A surface rich in charged and polar side chains, with only scattered nonpolar ones, is comfortable in water. A binder has to push that water aside and repay the cost with well-matched packing, hydrogen bonds and charges. That is the problem posed here by lipoprotein signal peptidase from Mediterraneibacter, and the binder is a nanobody. All structures and outcomes below are computed, and none has been measured in an experiment.

The target sequence: MKKNKFYPLAGTAVFLLDQWIKDYVEKNLKMGEKRKLAEKLELRRVHNPGICLGVFANKPEKVKKLTEVGTGIVTVTQMLTLLGNNHVLKKAGITLAAAGAWSNLADRYHKEKVVDYIGIKTEKKKLEQVTYNLGDFAIGAGGVLWVLGSMFKKGKEL

The starting nanobody: QVQLVETGGGLVQAGGSLRLSCAASGRTFNLYLMAWFRQAPGTEREFVALIEYYGDTDYADSVKGRFVISRDNDKNMAYLQMNSLKSEDTAIYYCGAQRYYGGYYDNYEDMIDYWGQGTQVTVSS

Predicted starting complex, target first:
């Protein structure tokens, strides 16, 4: 019995959670405002018009197109991975990555920039300037899981 | 290589209004952020208002509800409509710009790559 409908539900939940946090930050924080979450963690309201670290921030059409292409590739990869005999890590990884990719793409279509809200306090000012969202972590962790799951040649679930 | 020129400063009576303009020239397309700061004699320069390329704004608490910042991206212009002026608003007003998004900053002044020369606003009682 295949449990393939479990992965789309989990992906949707990740997407909705990230979007809910983004909406909360947009309504309750001023631009650039920060609130302490933990000793080294901050809740911030940051609009990222570019990709990583604001790359291409002055080229919104290029950023939107790159995000669309990347999200499309991940979505097709997710469909192929879920329909095939693949390891659960590979299925979970691509589902997580797709959820994050779609969450950031939705921001690009509705706001023309991505909302970032997780800041990490550190002594290195360049690293402290970077702000993240759950979609970013989902893309990163999903990619790692997808690679690890691809190392298992048999696609049988255990 | 961005030059910013402020215009519209002058003398105005308390309760009056004034509109400042900031014209950007040079390599100016897609300036991410334009902002206004001010400096009164004997004080440090302080943030007044900012506007991002996509229209998001922020204001200092002292000017909220009285000042409105706007921009025209096609003309590379930023504007500061100053209403209900008070004697405390007397200062040199500076236009600032950030060319590229630089991430999170604790202080808005640190975001600014280019500064104008300033324009005097004097509010008489």
């Amino acid at each position: 019995m295949k449990k393939n409908k479990f992965y789309p539900l989990a992906g949707t939940a990740v997407f909705l959670l990230d979007q809910w946090i983004k909406d909360y930050v947009e309504k309750n924080l001023k631009m650039g405002e920060k609130r302490k979450l933990a000793e080294k963690l901050e809740l911030r309201r940051v609009h990222n018009p570019g990709i990583c670290l604001g790359v291409f921030a002055n080229k919104p059409e290029k950023v939107k197109k790159l995000t669309e292409v990347g999200t499309g590739i991940v979505t097709v990869t997710q469909m192929l991975t879920l329909l095939g005999n693949n390891h659960v890590l590979k299925k979970a990884g691509i589902t997580l990555a797709a959820a994050g990719a779609w969450s950031n793409l939705a921001d690009r279509y509705h706001k023309e920039k991505v909302v970032d809200y997780i800041g990490i306090k550190t002594e290195k000012k360049k690293l402290e300037q970077v702000t993240y969202n759950l979609g970013d972590f989902a893309i990163g962790a999903g990619g790692v899981l997808w690679v690890l799951g691809s190392m298992f040649k048999k696609g049988k679930e255990l | 290589q961005v030059q910013l020129v402020e215009t519209g400063g002058g003398l105005v009576q308390a309760g009056g209004s004034l509109r400042l303009s900031c014209a950007a020239s040079g390599r100016t397309f897609n300036l991410y952020l334009m902002a206004w700061f001010r400096q009164a004699p004997g004080t440090e320069r302080e943030f007044v208002a900012l506007i991002e390329y996509y229209g998001d704004t922020d204001y200092a608490d002292s000017v909220k509800g009285r000042f409105v910042i706007s921009r025209d991206n096609d003309k590379n212009m930023a504007y500061l409509q100053m209403n209900s002026l008070k004697s405390e608003d007397t200062a040199i007003y500076y236009c600032g710009a950030q060319r590229y998004y630089g991430g999170y900053y604790d202080n808005y002044e640190d975001m600014i790559d280019y500064w104008g020369q300033g324009t005097q606003v004097t509010v008489s009682s």

Residues are numbered sequentially along each chain, without an antibody numbering scheme. Each trial edits the working design, the best one so far. At first this is the starting nanobody, which the model cannot place reliably on the target.

## Trial 1: Two alanines

What happens when N30A in CDR1 and D106A in CDR3 trim two polar side chains? Predicted binding stays about level, so neither edit is kept. The binder's Ala30 only grazes the target's Asn58, and Ala106 grazes Gly32. Such small side chains offer little surface to grip with.

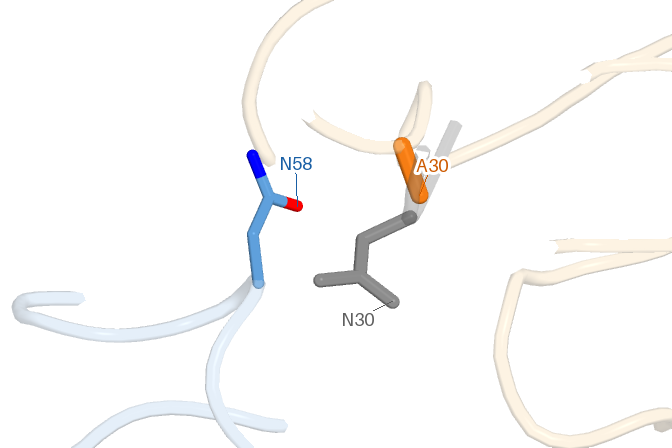
N30A beside the target's Asn58, with the old side chain gray, the new one orange and target residues blue. Each close-up shows one of several predicted models, with close polar atoms joined by dashes; the description keeps to bonds found in a majority of the models.

## Trial 2: Leucines in CDR3

Can leucine stand in for adjacent tyrosines, through Y104L and Y105L? The pair is predicted to diminish binding and is dropped. Leucine is nonpolar but lacks tyrosine's flat ring and hydroxyl. With no dependable pose before or after, contacts cannot explain the loss.

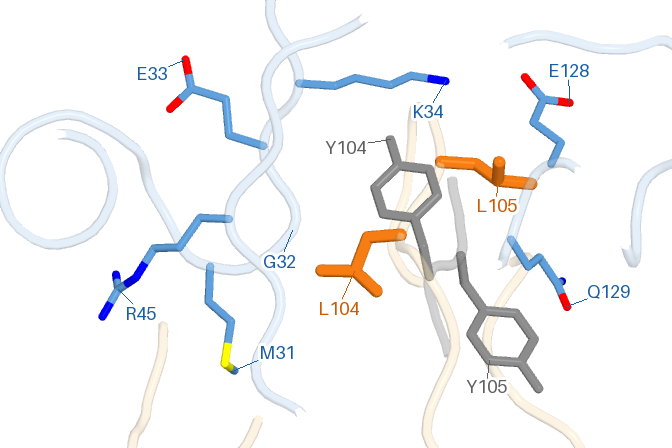
Y104L and Y105L with target residues including Met31, Gly32, Lys34 and Gln129.

## Trial 3: One ring added, one removed

How does the design respond to E52F in CDR2 together with Y104S? Binding is predicted to diminish, and both edits are discarded. One trades an acid for a ring, the other a ring for a small alcohol. The placement remains uncertain, so neither can be tied to a lost contact.

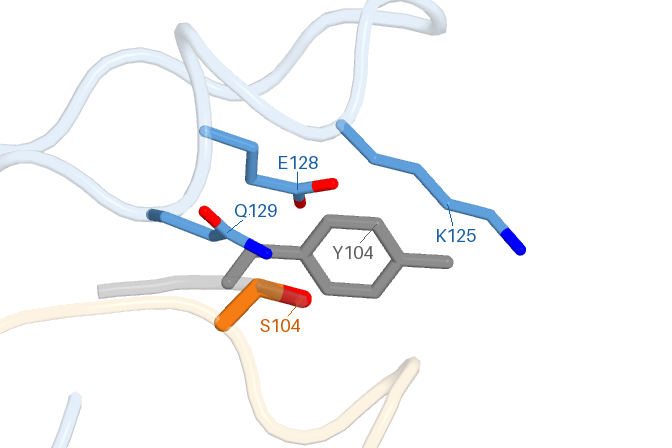
Y104S near the target's Lys125, Glu128 and Gln129, with the old binder laid onto the new pose.

## Trial 4: A shift toward positive charge

What if D56N removes a negative charge from CDR2 while Y105R adds a positive one to CDR3? This combination is also predicted to diminish binding and is set aside. Extra positive charge may suit a surface bearing lysines and arginines poorly, but no trustworthy pose supports that guess.

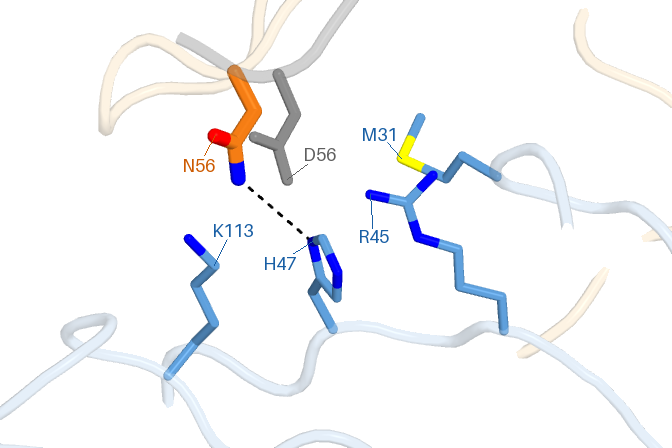
D56N with the target's Met31, Arg45, His47 and Lys113.

## Trial 5: An acid for a glycine

Does G102D, which adds an acid and restricts the CDR3 backbone, make a difference? Predicted binding hardly moves, and glycine stays. The new Asp102 merely brushes the target's Gln129 and finds no charged partner.

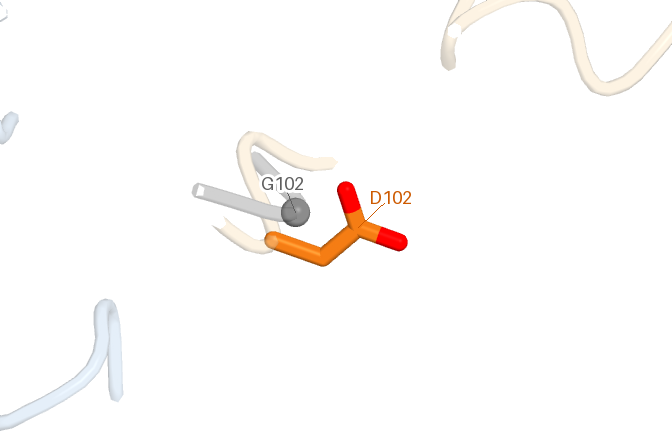
G102D, with no target residue close enough to be drawn.

## Trial 6: Two lysines

What do D106K and Y108K do to the design? They leave predicted binding roughly unchanged and are not kept. The binder still has no settled position, so this says little about either residue's surroundings. It does caution against assuming that added positive charge always costs something.

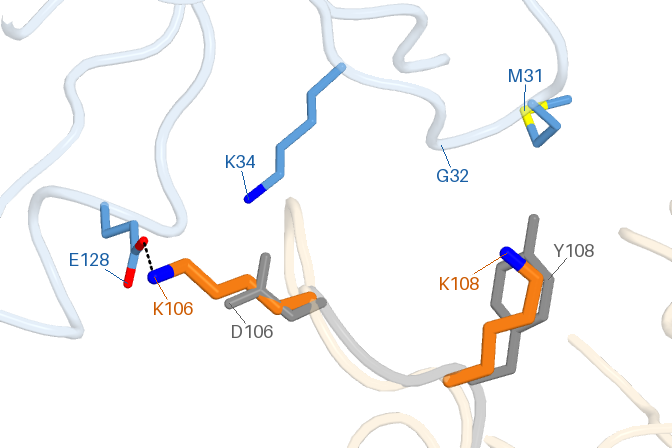
D106K and Y108K with the target's Met31, Gly32, Lys34 and Glu128.

## Trial 7: Isoleucine and aspartate

How do Y54I in CDR2 and Y104D in CDR3 fare? Together they are predicted to diminish binding, so the starting sequence remains the working design. Again there are no reliable contacts to consult. Every pair so far that removes the binder's Tyr104 has lost ground, which makes it a suspect.

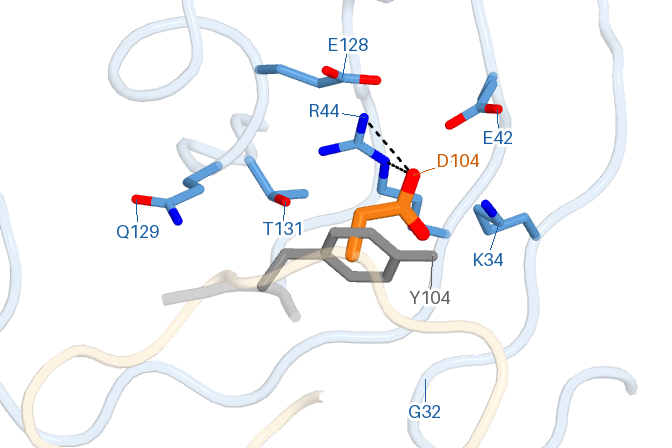
Y104D among target residues including Gly32, Lys34, Arg44 and Gln129.

## Trial 8: An amide and a plain ring

What follows from D58Q in CDR2 and Y101F in CDR3? These edits are predicted to boost binding, and both enter the working design. A credible pose now emerges, with the binder's Gln58 against the target's Met31 and Phe101 lying along Val46, His47, Asn48 and Pro49. Shedding a charge and a hydroxyl probably makes these side chains easier to bury beside methionine, valine and proline. The edits arrive together, so neither can claim the gain alone.

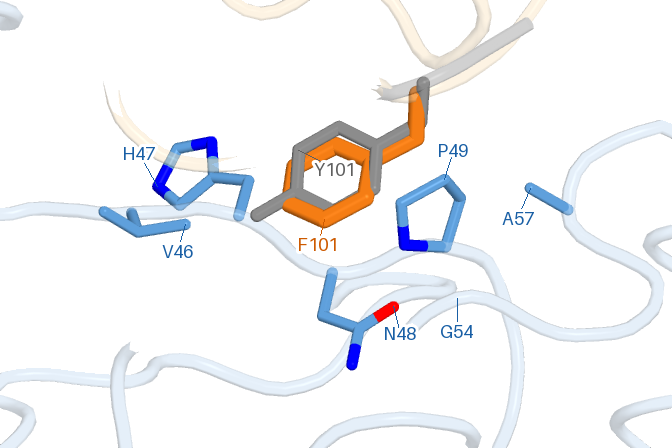
Y101F with the target's Val46, His47, Asn48, Pro49, Gly54 and Ala57.

## Trial 9: Valine and serine in CDR3

What comes of shortening two side chains with Y104V and D106S? The change is predicted to diminish binding sharply and is rejected. In the working design, Tyr104 rests against the target's Gly32, Arg44, Val46 and Gln129, hydrogen-bonds to the Gly32 backbone and pairs its own backbone with that of Gln129. The binder's Asp106 forms a salt bridge with Lys34. After the edits, the pose is no longer reliable. Valine presumably cannot span the ring's footprint, and serine has no charge to offer the lysine.

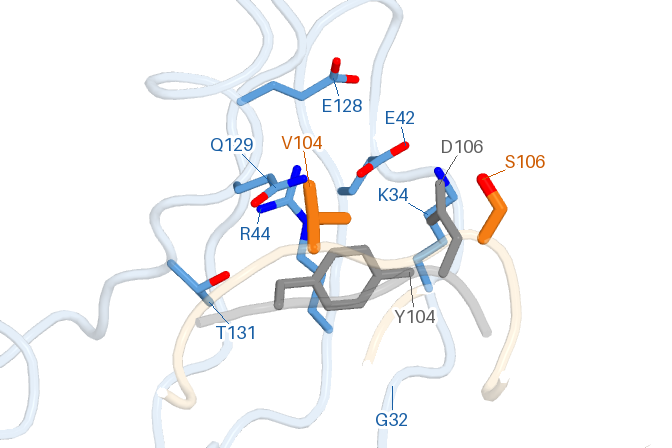
Y104V and D106S with target residues including Gly32, Lys34, Arg44 and Gln129.

## Trial 10: Isoleucine at 108

What does Y108I do on its own? It is predicted to boost binding greatly and is carried forward. The binder's Tyr108 had leaned on the target's Met31 and hydrogen-bonded to its backbone, whereas Ile108 scarcely reaches it. Meanwhile, the binder's Leu33 gains contact with Met31. The smaller residue may let the methionine settle better among its neighbours, so a hydrogen bond can be worth giving up.

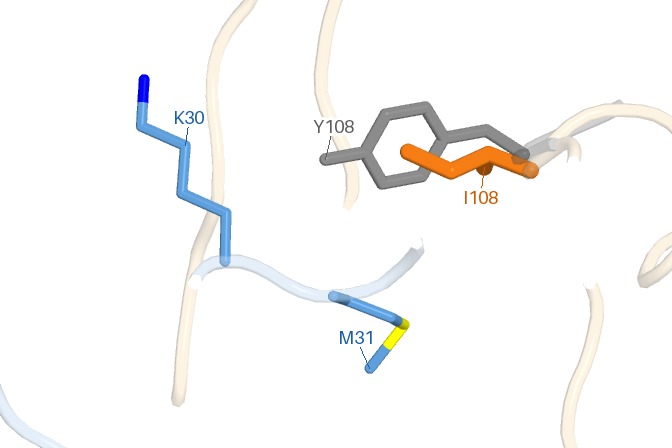
Y108I beside the target's Lys30 and Met31.

## Trial 11: Threonine in CDR1

Does the same move from tyrosine to a small branched residue suit Y32T? Here binding is predicted to diminish steeply, and the edit is dropped. Thr32 meets the target's Pro49, just as Tyr32 did. Elsewhere, the binder's Asn30 stops packing against the target's Asn58 as Tyr53 starts to, and the binder's Gln58 and Lys64 draw away from the target's Lys30. That suggests a shifted fit, although the contacts do not account for so large a loss.

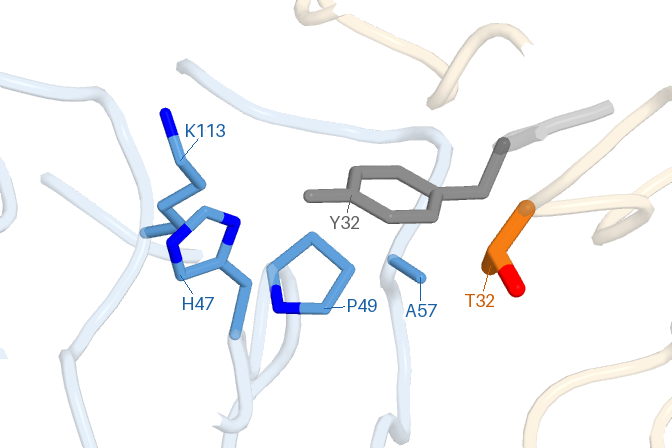
Y32T with the target's His47, Pro49, Ala57 and Lys113.

## Trial 12: Lysine and serine

What about N30K combined with Y104S? A large drop is the answer: the pair is predicted to diminish binding severely, and neither edit stays. The binder's Asn30 had hydrogen-bonded to the backbone of the target's Asn58, while Tyr104 held its broad patch from Gly32 to Gln129. The edited binder cannot be placed with confidence. Losing the ring is a likely cause, but the lysine may share the blame.

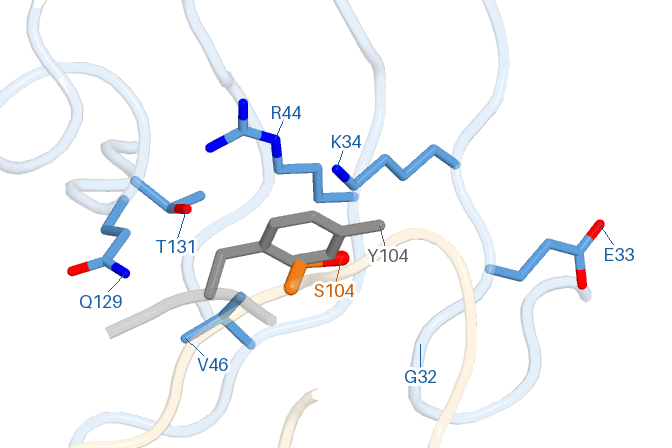
Y104S with target residues including Gly32, Arg44, Val46 and Gln129.

## Trial 13: Lysine at 105

How does the neighbouring tyrosine respond to Y105K? This edit is predicted to diminish binding, so Tyr105 is retained. Its ring had rested on the target's Gln129, while Lys105 only skims Gln129 and Gly32. The binder's Tyr104 also stops packing against Gly32. The ring at 105 may help seat its neighbour, which would fit the losses from pairs containing leucine or arginine here.

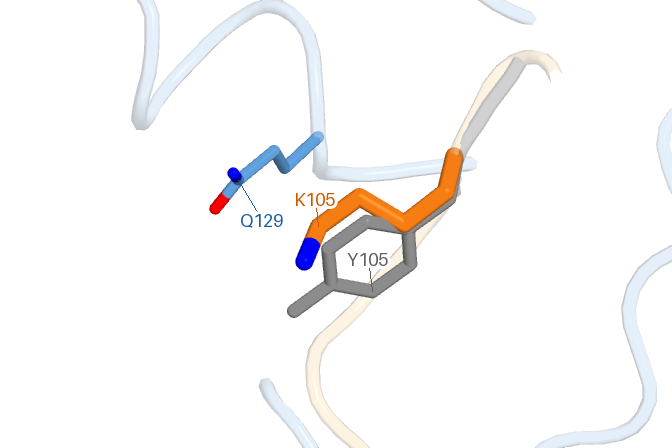
Y105K beside the target's Gln129.

## Trial 14: Proline and a longer acid

Where do Y32P and D106E take the design? They are predicted to boost binding, and the working design adopts both. Pro32 gives up tyrosine's contact with the target's Pro49 and lightly touches Asn58. Glu106 keeps the salt bridge to Lys34 and now also lies against that lysine. Glutamate's extra carbon may improve the fit, and proline may steady CDR1, but their contributions cannot be separated. Evidently position 32 can do without an aromatic ring, despite the threonine result.

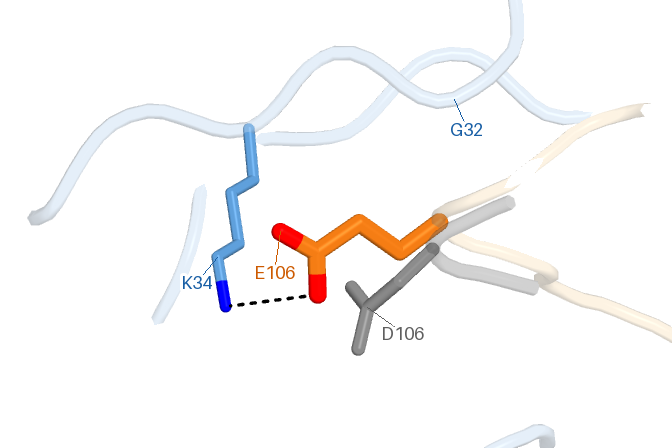
D106E with the target's Gly32 and Lys34.

## Trial 15: A hydroxyl and an acid

What do F29Y in CDR1 and G102D in CDR3 bring? Predicted binding is essentially the same, and neither is adopted. Before and after, binder position 29 makes only glancing contact with the target's Asn58, as does position 102 with Gln129. The binder's Tyr105 gains a hydrogen bond to Gln129, with no evident benefit.

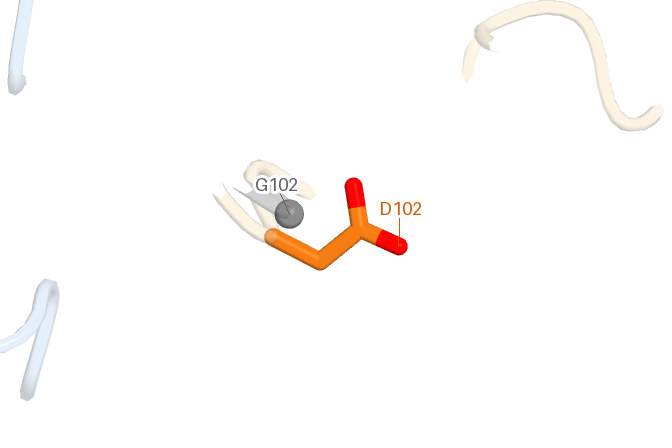
G102D, shown without target residues because none lies near enough.

## What the predictions favor

The best design comes from trial 14 and carries Y32P, D58Q, Y101F, D106E and Y108I. It is predicted to bind far better than the start, though its modelled interface is only moderately confident.

The final nanobody: QVQLVETGGGLVQAGGSLRLSCAASGRTFNLPLMAWFRQAPGTEREFVALIEYYGDTQYADSVKGRFVISRDNDKNMAYLQMNSLKSEDTAIYYCGAQRYFGGYYENIEDMIDYWGQGTQVTVSS

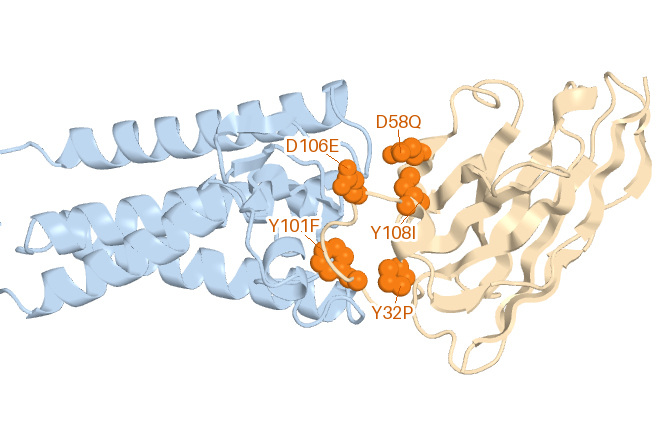
The whole final complex, with the target pale blue, the binder pale orange and side chains that differ from the start as orange spheres.

The predictions favor surrounding the target's Met31 with the binder's nonpolar Leu33, Leu50 and Met111, plus Gln58, which hydrogen-bonds to its backbone. In CDR3, they favor phenylalanine at 101 against the target's Val46 and Pro49, tyrosine at 104 reaching Gly32, Arg44, Val46 and Gln129, and another tyrosine at 105.

Binder acids meet the target's lysines: Glu106 pairs with Lys34, Asp56 with Lys113 and framework Asp61 with Lys30. The binder's Glu52 and Asp56 also hydrogen-bond to His47, Asn30 bonds to the backbone of the target's Asn58, and Tyr54 covers Pro60 and Glu112. None of these was tested alone.

On the binder, the predictions argue against threonine at 32, lysine at 105 and tyrosine at 108, where isoleucine does much better. They also discourage replacing Tyr104, since every design without it fares worse, although each of those carries a second edit.